Designing a minibinder against Fibrobacter dTTP/UTP pyrophosphatase

The target was dTTP/UTP pyrophosphatase from Fibrobacter, an enzyme that hydrolyzes nucleoside triphosphates.

Target sequence: MRTFVLASASPRRSAILSQLKIPFRVEPSDFDETADGLEAEDRSQKFAEGKALDVSRKFPQEYVLGFDTLVCLDGKALGKPKDSQEAVAMLRFLNGKRHKVISGVAIAFGGKIVSSAREVTDVVFRHLTDKFIEEYVASGEPMDKAGAYAIQGQGASLVKSVHGCFYNVVGLPVAKTLDLIAQLGDDNV

Starting binder, 67 residues: NSKIKLLRFLAEFTSELFFRLIEEGFTEIPESSSFSPFLEDLSKKYRSGEIDFDEAAEKFKEYIKSN

Here is the predicted structure of the unmutated complex.
């Protein structure tokens, strides 16, 4: 099986690829995520492409996997919180509501996008107290996660239900990723 | 490709197990619970018809409680 370059510093994405026994090494992207004006679903896929392209230009003879994950509610895209105060604000915004988790995935080679896709999963939060939200944020678990929560670990207790792909919420849309890898041919299977 | 198809099935199967746990009110799901040898074996038994999904979910809940 071909060794990929993972254009992500996310330990969750690395863990999933390792568990799938997909060979990889990590080269985090320097892609500037300040682009705006895009709808959340398009933004996540475009950011995944941008991250993959950034790393692909540095390593043009290797296949690069790029990912991006956003939490979206009421037209508002939530990335990683800057600090605990923003994390609390994000969780209060999501509290008791149905939101979308949108991940983009892209494969690049030779400084060009080979393929890309996106996955959408609906997540419903339980009704949470301010005390519970503050205690969860104090744990530190939310600080490197889109929307200030992790569906695994302590953050499972925030969630009432999930409709779609669980791993998409974790940060790697496994089925879409496997589909893109399969499109590269037999050397990747 | 049989390897990719098996991995897709395993991902979908484990995703549905986690949904069942969340809906039943489990307050913490360990990050180490994805794609384990236990879940690979459970998936195999489910695919063969040896167990149904409810049985798989009960076995998974027992596994989580003991680990």
């Amino acid at each position: 099986m071909r060794t990929f370059v993972l254009a992500s510093a996310s330990p969750r994405r690395s863990a999933i690829l390792s568990q799938l026994k997909i060979p990889f090494r990590v080269e985090p992207s320097d892609f500037d995520e300040t682009a705006d004006g895009l709808e959340a679903e398009d933004r996540s896929q475009k950011f995944a492409e941008g991250k993959a392209l950034d790393v692909s230009r540095k390593f043009p003879q290797e296949y690069v996997l790029g990912f991006d994950t956003l939490v979206c509610l009421d037209g508002k895209a939530l990335g990683k919180p800057k600090d605990s105060q923003e994390a609390v604000a994000m969780l209060r915004f999501l509290n008791g509501k149905r939101h979308k988790v949108i991940s983009g995935v892209a494969i690049a080679f030779g400084g060009k996008i080979v393929s890309s896709a996106r996955e959408v999963t609906d997540v419903v939060f339980r009704h949470l107290t301010d005390k519970f939200i503050e205690e969860y944020v104090a744990s530190g678990e939310p600080m490197d996660k889109a929307g200030a929560y992790a569906i695994q670990g302590q953050g499972a207790s925030l969630v009432k239900s999930v409709h779609g792909c669980f791993y998409n919420v974790v940060g790697l849309p496994v089925a879409k990723t496997l589909d893109l890898i399969a499109q590269l041919g037999d050397d990747n299977v | 490709n049989s390897k990719i198809k098996l991995l897709r099935f395993l991902a979908e199967f484990t995703s549905e197990l986690f949904f069942r746990l969340i809906e039943e009110g489990f307050t913490e799901i360990p990050e180490s619970s994805s794609f384990s040898p236990f879940l690979e074996d459970l998936s195999k038994k489910y695919r063969s018809g040896e167990i149904d999904f409810d049985e798989a979910a009960e076995k998974f809940k027992e596994y989580i409680k003991s680990n």

The site spanned a helical surface bearing the target's Leu20, Tyr167, Val174, Leu178 and Asp179, and the neighboring strand and loops around Val159 to Gly164. The binder laid its first helix across this surface, with the following loop near the target's Gly153.

All structures and outcomes here were computed from models of the interface, and none was measured. Each variant was made from, and compared with, the best design so far, called the template. Mutations always refer to the binder.

1. Ile22 to Leu, Glu28 to Lys and Glu31 to Val together greatly reduced predicted binding. Ile22, in the first helix, had packed against the target's Ile151 and Val159, while the two loop glutamates touched its Gly153 and Gln152. The variant could not be placed reliably on the target, so the effects of reshaping one side chain and removing two negative charges could not be separated.

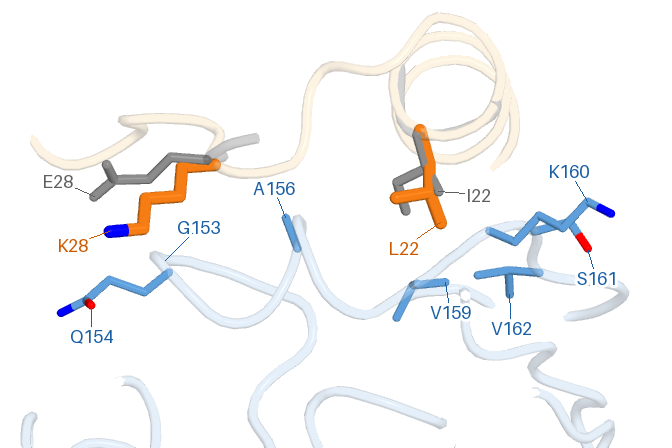
Ile22 to Leu and Glu28 to Lys overlaid on the template's pose near target Gly153 and Val159, with old side chains gray, new ones orange and target residues blue. Here and below, any dashes link polar atoms that lie close in one sampled model; only those that persist from model to model count as bonds in the text.

2. With Ser15 to Met, predicted affinity fell sharply. Ser15, midway along the first helix, had hydrogen-bonded to the backbone of the target's Phe166. No dependable binding mode emerged for methionine, which lacks the hydroxyl and may have been too long to sit so near the target's main chain.

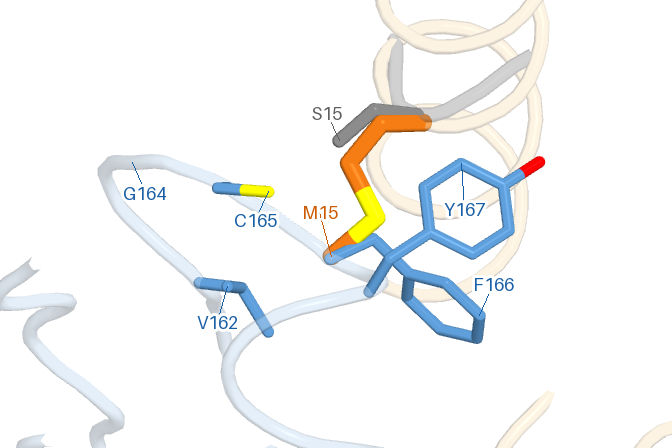
Ser15 to Met overlaid on the template's pose, beside target Cys165, Phe166 and Tyr167.

3. Glu31 to Arg was strongly disfavored by the calculation. The loop glutamate had rested against the target's Gln152, and with arginine the binder's placement became uncertain. The charge reversal may have mattered, but that modest contact did not explain so large an effect.

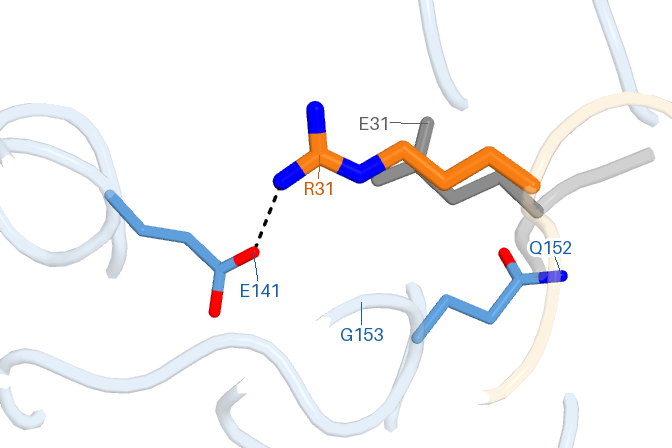
Glu31 to Arg, with target Glu141, Gln152 and Gly153.

4. Changing Arg8 to Phe greatly reduced predicted binding. From the first helix, arginine had formed a salt bridge with the target's Asp179, hydrogen-bonded to the backbone of Ala175 and packed against Leu178. The variant yielded no trustworthy complex. An aromatic ring could offer packing, but neither the charge nor the hydrogen bond donors that this spot appeared to need.

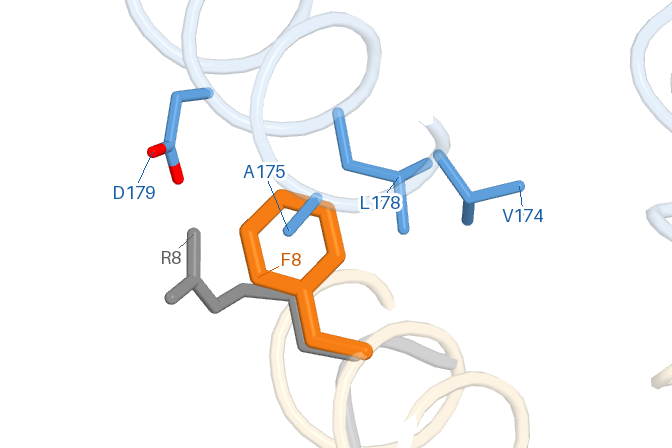
Arg8 to Phe overlaid on the template's pose, near target Ala175, Leu178 and Asp179.

5. Ile22 to Val lowered predicted affinity. Valine still touched the target's Val159, but the packing on Ile151 and a backbone hydrogen bond to Arg126 were gone. Being one carbon shorter, it probably filled this hydrophobic patch less well.

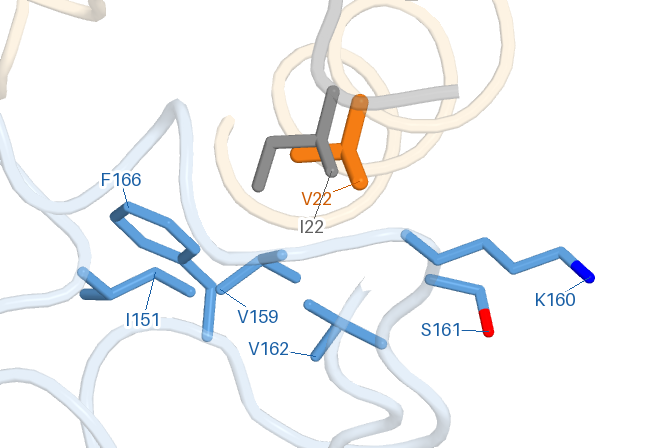
Ile22 to Val, with target Ile151, Val159 and Val162.

6. For Glu23 to Asp, predicted binding was much reduced. Glu23, in the first helix, had only grazed the target's Lys160 and Ser161, yet shortening it left the binder without a well-defined position. Aspartate is less suited to helices than glutamate, which may have contributed, but the contacts offered no clear explanation.

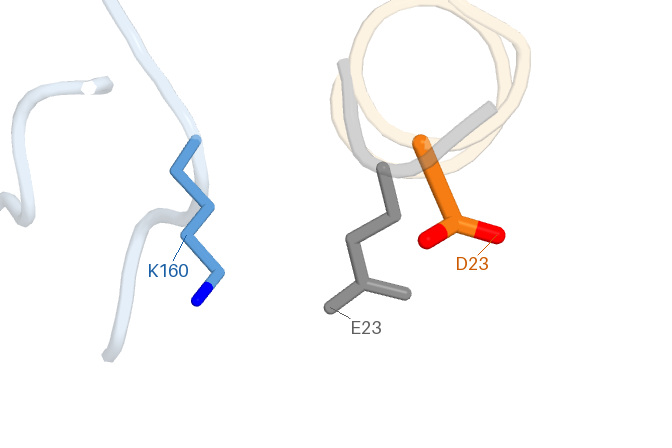
Glu23 to Asp, beside target Lys160.

7. Arg8 to Met caused a steep fall in predicted affinity, and no reliable complex was obtained. Methionine resembles the long, flexible stem of arginine without its charged tip. As with phenylalanine, this suggested that hydrophobic packing could not replace the polar links to the target's Asp179 and Ala175.

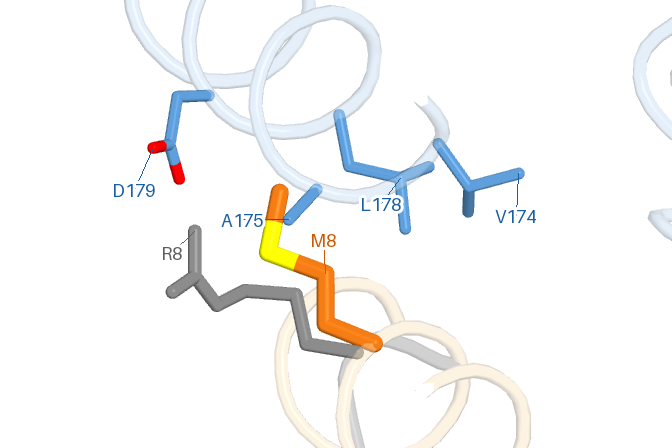
Arg8 to Met overlaid on the template's pose, near target Ala175, Leu178 and Asp179.

8. The calculation strongly disfavored Glu28 to Leu. The loop glutamate had lain against the target's Gly153, and with leucine the binding mode was unresolved. A polar residue may suit this loop better, although its limited contact did not account for the loss. The starting design remained the template.

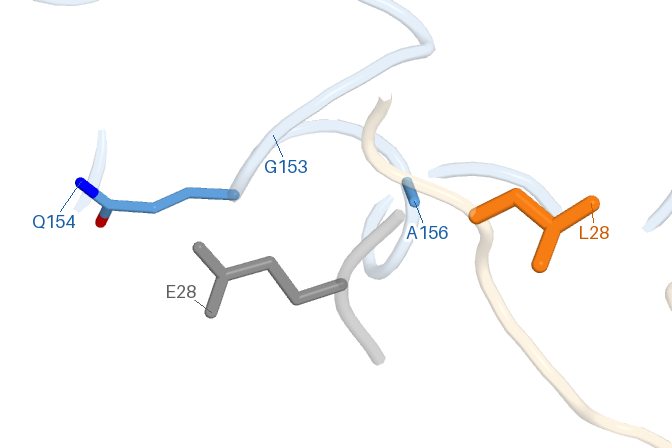
Glu28 to Leu overlaid on the template's pose, near target Gly153, Gln154 and Ala156.

9. Phe19 to Asn, Ser36 to Val and Ile64 to Val together greatly improved predicted binding. In the first helix, Phe19 had packed on the target's Val162, Gly164 and Phe166. Asn19 kept the Val162 contact and hydrogen-bonded to the backbone of Gly164, a natural partner for an amide. In the second helix, Val36 packed on the target's Gln19, where serine had made no lasting contact. Position 64, in the third helix, had no consistent target contact before or after.

Elsewhere, the binder's Glu40 gained a salt bridge to the target's Lys21, Glu23 settled against Ser161, and Ile22 traded Ile151 for Ala156. The binder's Thr14 lost its hydrogen bond to the target's Tyr167. No single mutation could be credited, and all three were carried forward in the new template.

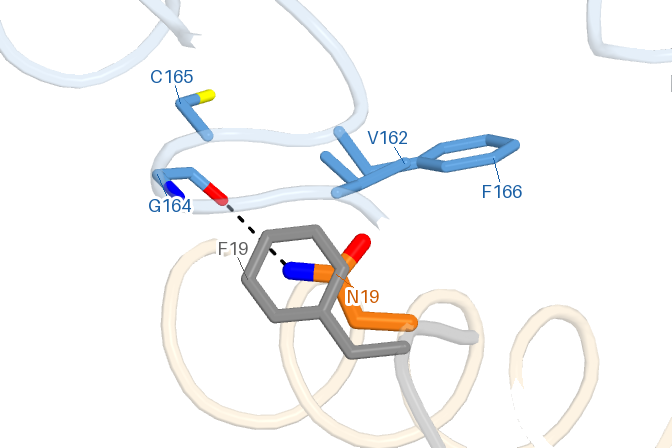
Phe19 to Asn, with target Val162, Gly164 and Phe166.

10. Combining Leu7 to Val, Ser15 to Gly and Asn19 to Ser sharply reduced predicted binding. These first-helix residues had respectively packed on the target's Leu178 and hydrogen-bonded to the backbones of Phe166 and Gly164. The smaller replacements gave no credible placement. Lost reach and glycine's tendency to loosen helices were plausible causes, though neither was isolated.

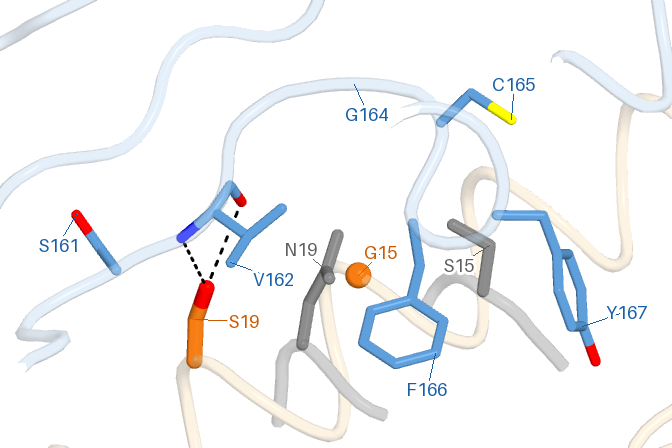
Asn19 to Ser and Ser15 to Gly, with target Val162, Gly164, Phe166 and Tyr167.

11. With Ser15 to Asn, Asn19 to Tyr and Thr27 to Glu, predicted affinity dropped a long way. Both helix positions kept their hydrogen bonds to the target's backbone, but Asn15 packed on Phe166 instead of Tyr167. In the loop, Glu27 only brushed the target's Ser157, against which threonine had packed. The binder's Glu28 and Ile29 gained contacts, while its Ile4, Ile22 and Glu23 lost theirs with the target's Leu178, Ala156 and Ser161, respectively. The larger side chains may have unseated the helix, so keeping the hydrogen bonds was not enough.

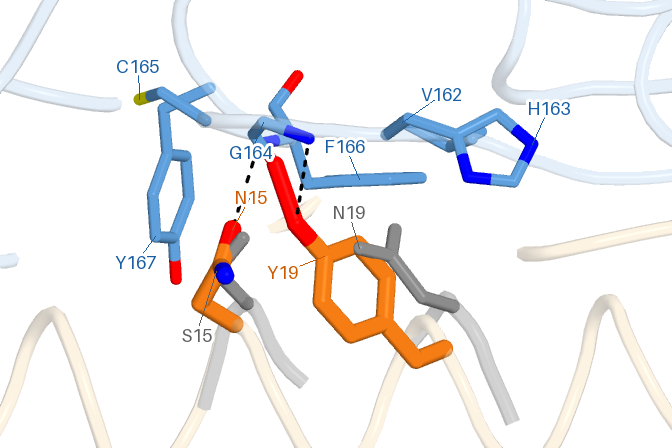
Asn19 to Tyr and Ser15 to Asn, with target Val162, Gly164, Phe166 and Tyr167.

12. Arg8 to Met, Gly25 to Glu and Glu28 to Thr were heavily disfavored as a set, and the modelled placement was unreliable. The loop residues Gly25 and Glu28 had only skimmed the target's Arg126 and Gly153, whereas Arg8 had held the salt bridge to Asp179. Given variant 7, losing arginine could have been sufficient, leaving the loop mutations unjudged.

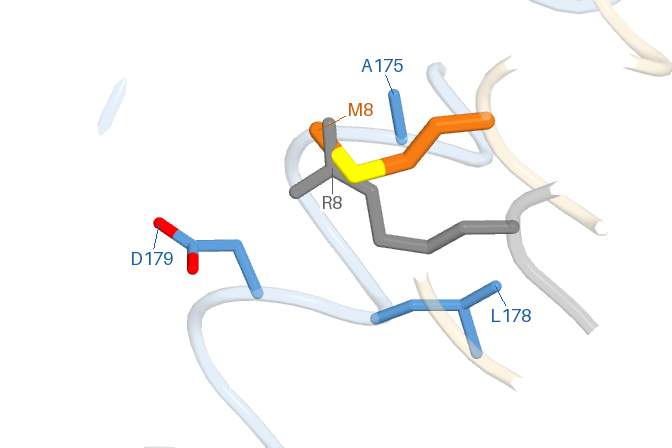
Arg8 to Met, with target Ala175, Leu178 and Asp179.

13. Ser15 to Trp greatly reduced predicted binding. Serine had hydrogen-bonded to the backbone of the target's Phe166 and nestled against Tyr167, while tryptophan produced no convincing complex. Together with the methionine result, this suggested little room for bulk here.

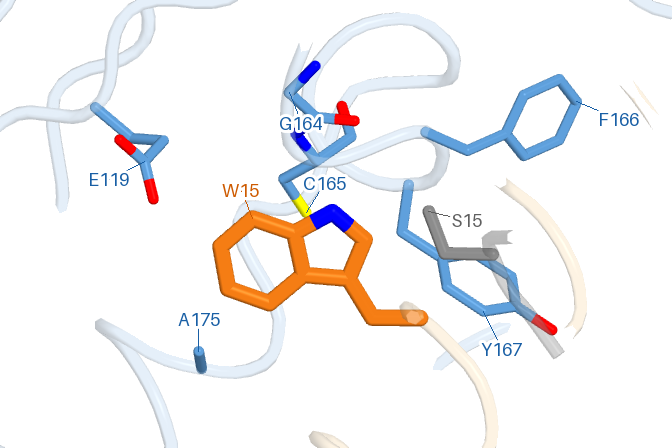
Ser15 to Trp, with target Cys165, Phe166 and Tyr167.

14. On changing Leu10 to Tyr, predicted affinity rose. Leucine, in the first helix, had made no persistent target contact. Tyrosine packed on the target's Gln19 and Leu20 and hydrogen-bonded to Gln19, its long ring and hydroxyl apparently suiting this partly polar edge. The binder's Arg8 and Thr14 also regained their hydrogen bonds to the target's Ala175 backbone and Tyr167, respectively. Tyr10 was kept in the template.

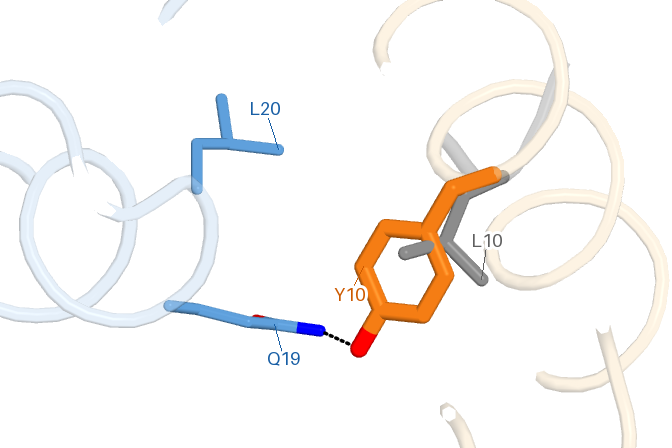
Leu10 to Tyr, with target Gln19 and Leu20.

15. Arg8 to Ala left predicted binding much reduced. Alanine still touched the target's Ala175, but lost the hydrogen bond to its backbone and the salt bridge to Asp179. The binder shifted, with Tyr10 leaving the target's Gln19 and Leu20 for Tyr167, and the binder's Ala11 and Thr14 meeting Phe166. Arginine therefore seemed to help fix the position of the whole helix.

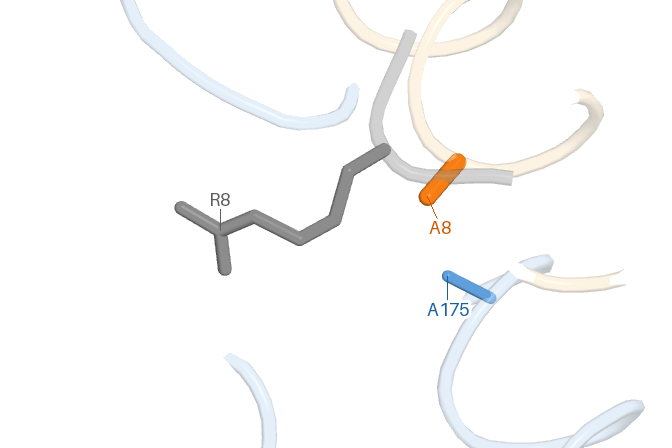
Arg8 to Ala beside target Ala175, with the template laid onto the variant's pose.

The best design was variant 14, carrying Leu10 to Tyr, Phe19 to Asn, Ser36 to Val and Ile64 to Val. Its interface was modelled with confidence, and its predicted binding was greatly improved over the start.

Final sequence: NSKIKLLRFYAEFTSELFNRLIEEGFTEIPESSSFVPFLEDLSKKYRSGEIDFDEAAEKFKEYVKSN

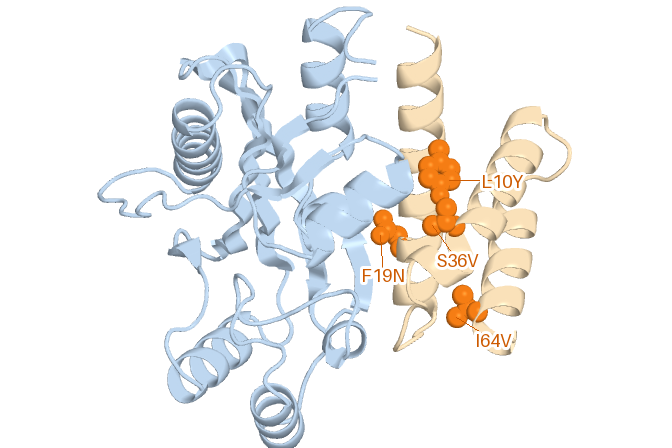
The final complex, with the target pale blue, the binder pale orange and side chains that differ from the start shown as orange spheres.

For this target, the predictions favored a helix combining hydrophobic packing with well-placed polar groups. The best-supported binder residues were Arg8, reaching the target's Asp179 and Ala175 backbone, and the small, hydrogen-bonding Ser15 against the Phe166 backbone. Tyr10 suited the target's Gln19 and Leu20, and isoleucine was preferred to valine at position 22, beside Val159. Asn19 at the target's Gly164 backbone and Val36 at its Gln19 were favored only as part of a set. The binder's Ile4 and Leu7 supplied hydrophobic packing on Leu178, and its Glu40 paired with Lys21, though none was tested alone.

The calculation argued against uncharged replacements for Arg8, bulk at position 15 and shortening Ile22. It also disfavored aspartate at 23, leucine at 28 and arginine at 31, so even lightly contacting positions could not be assumed free to change.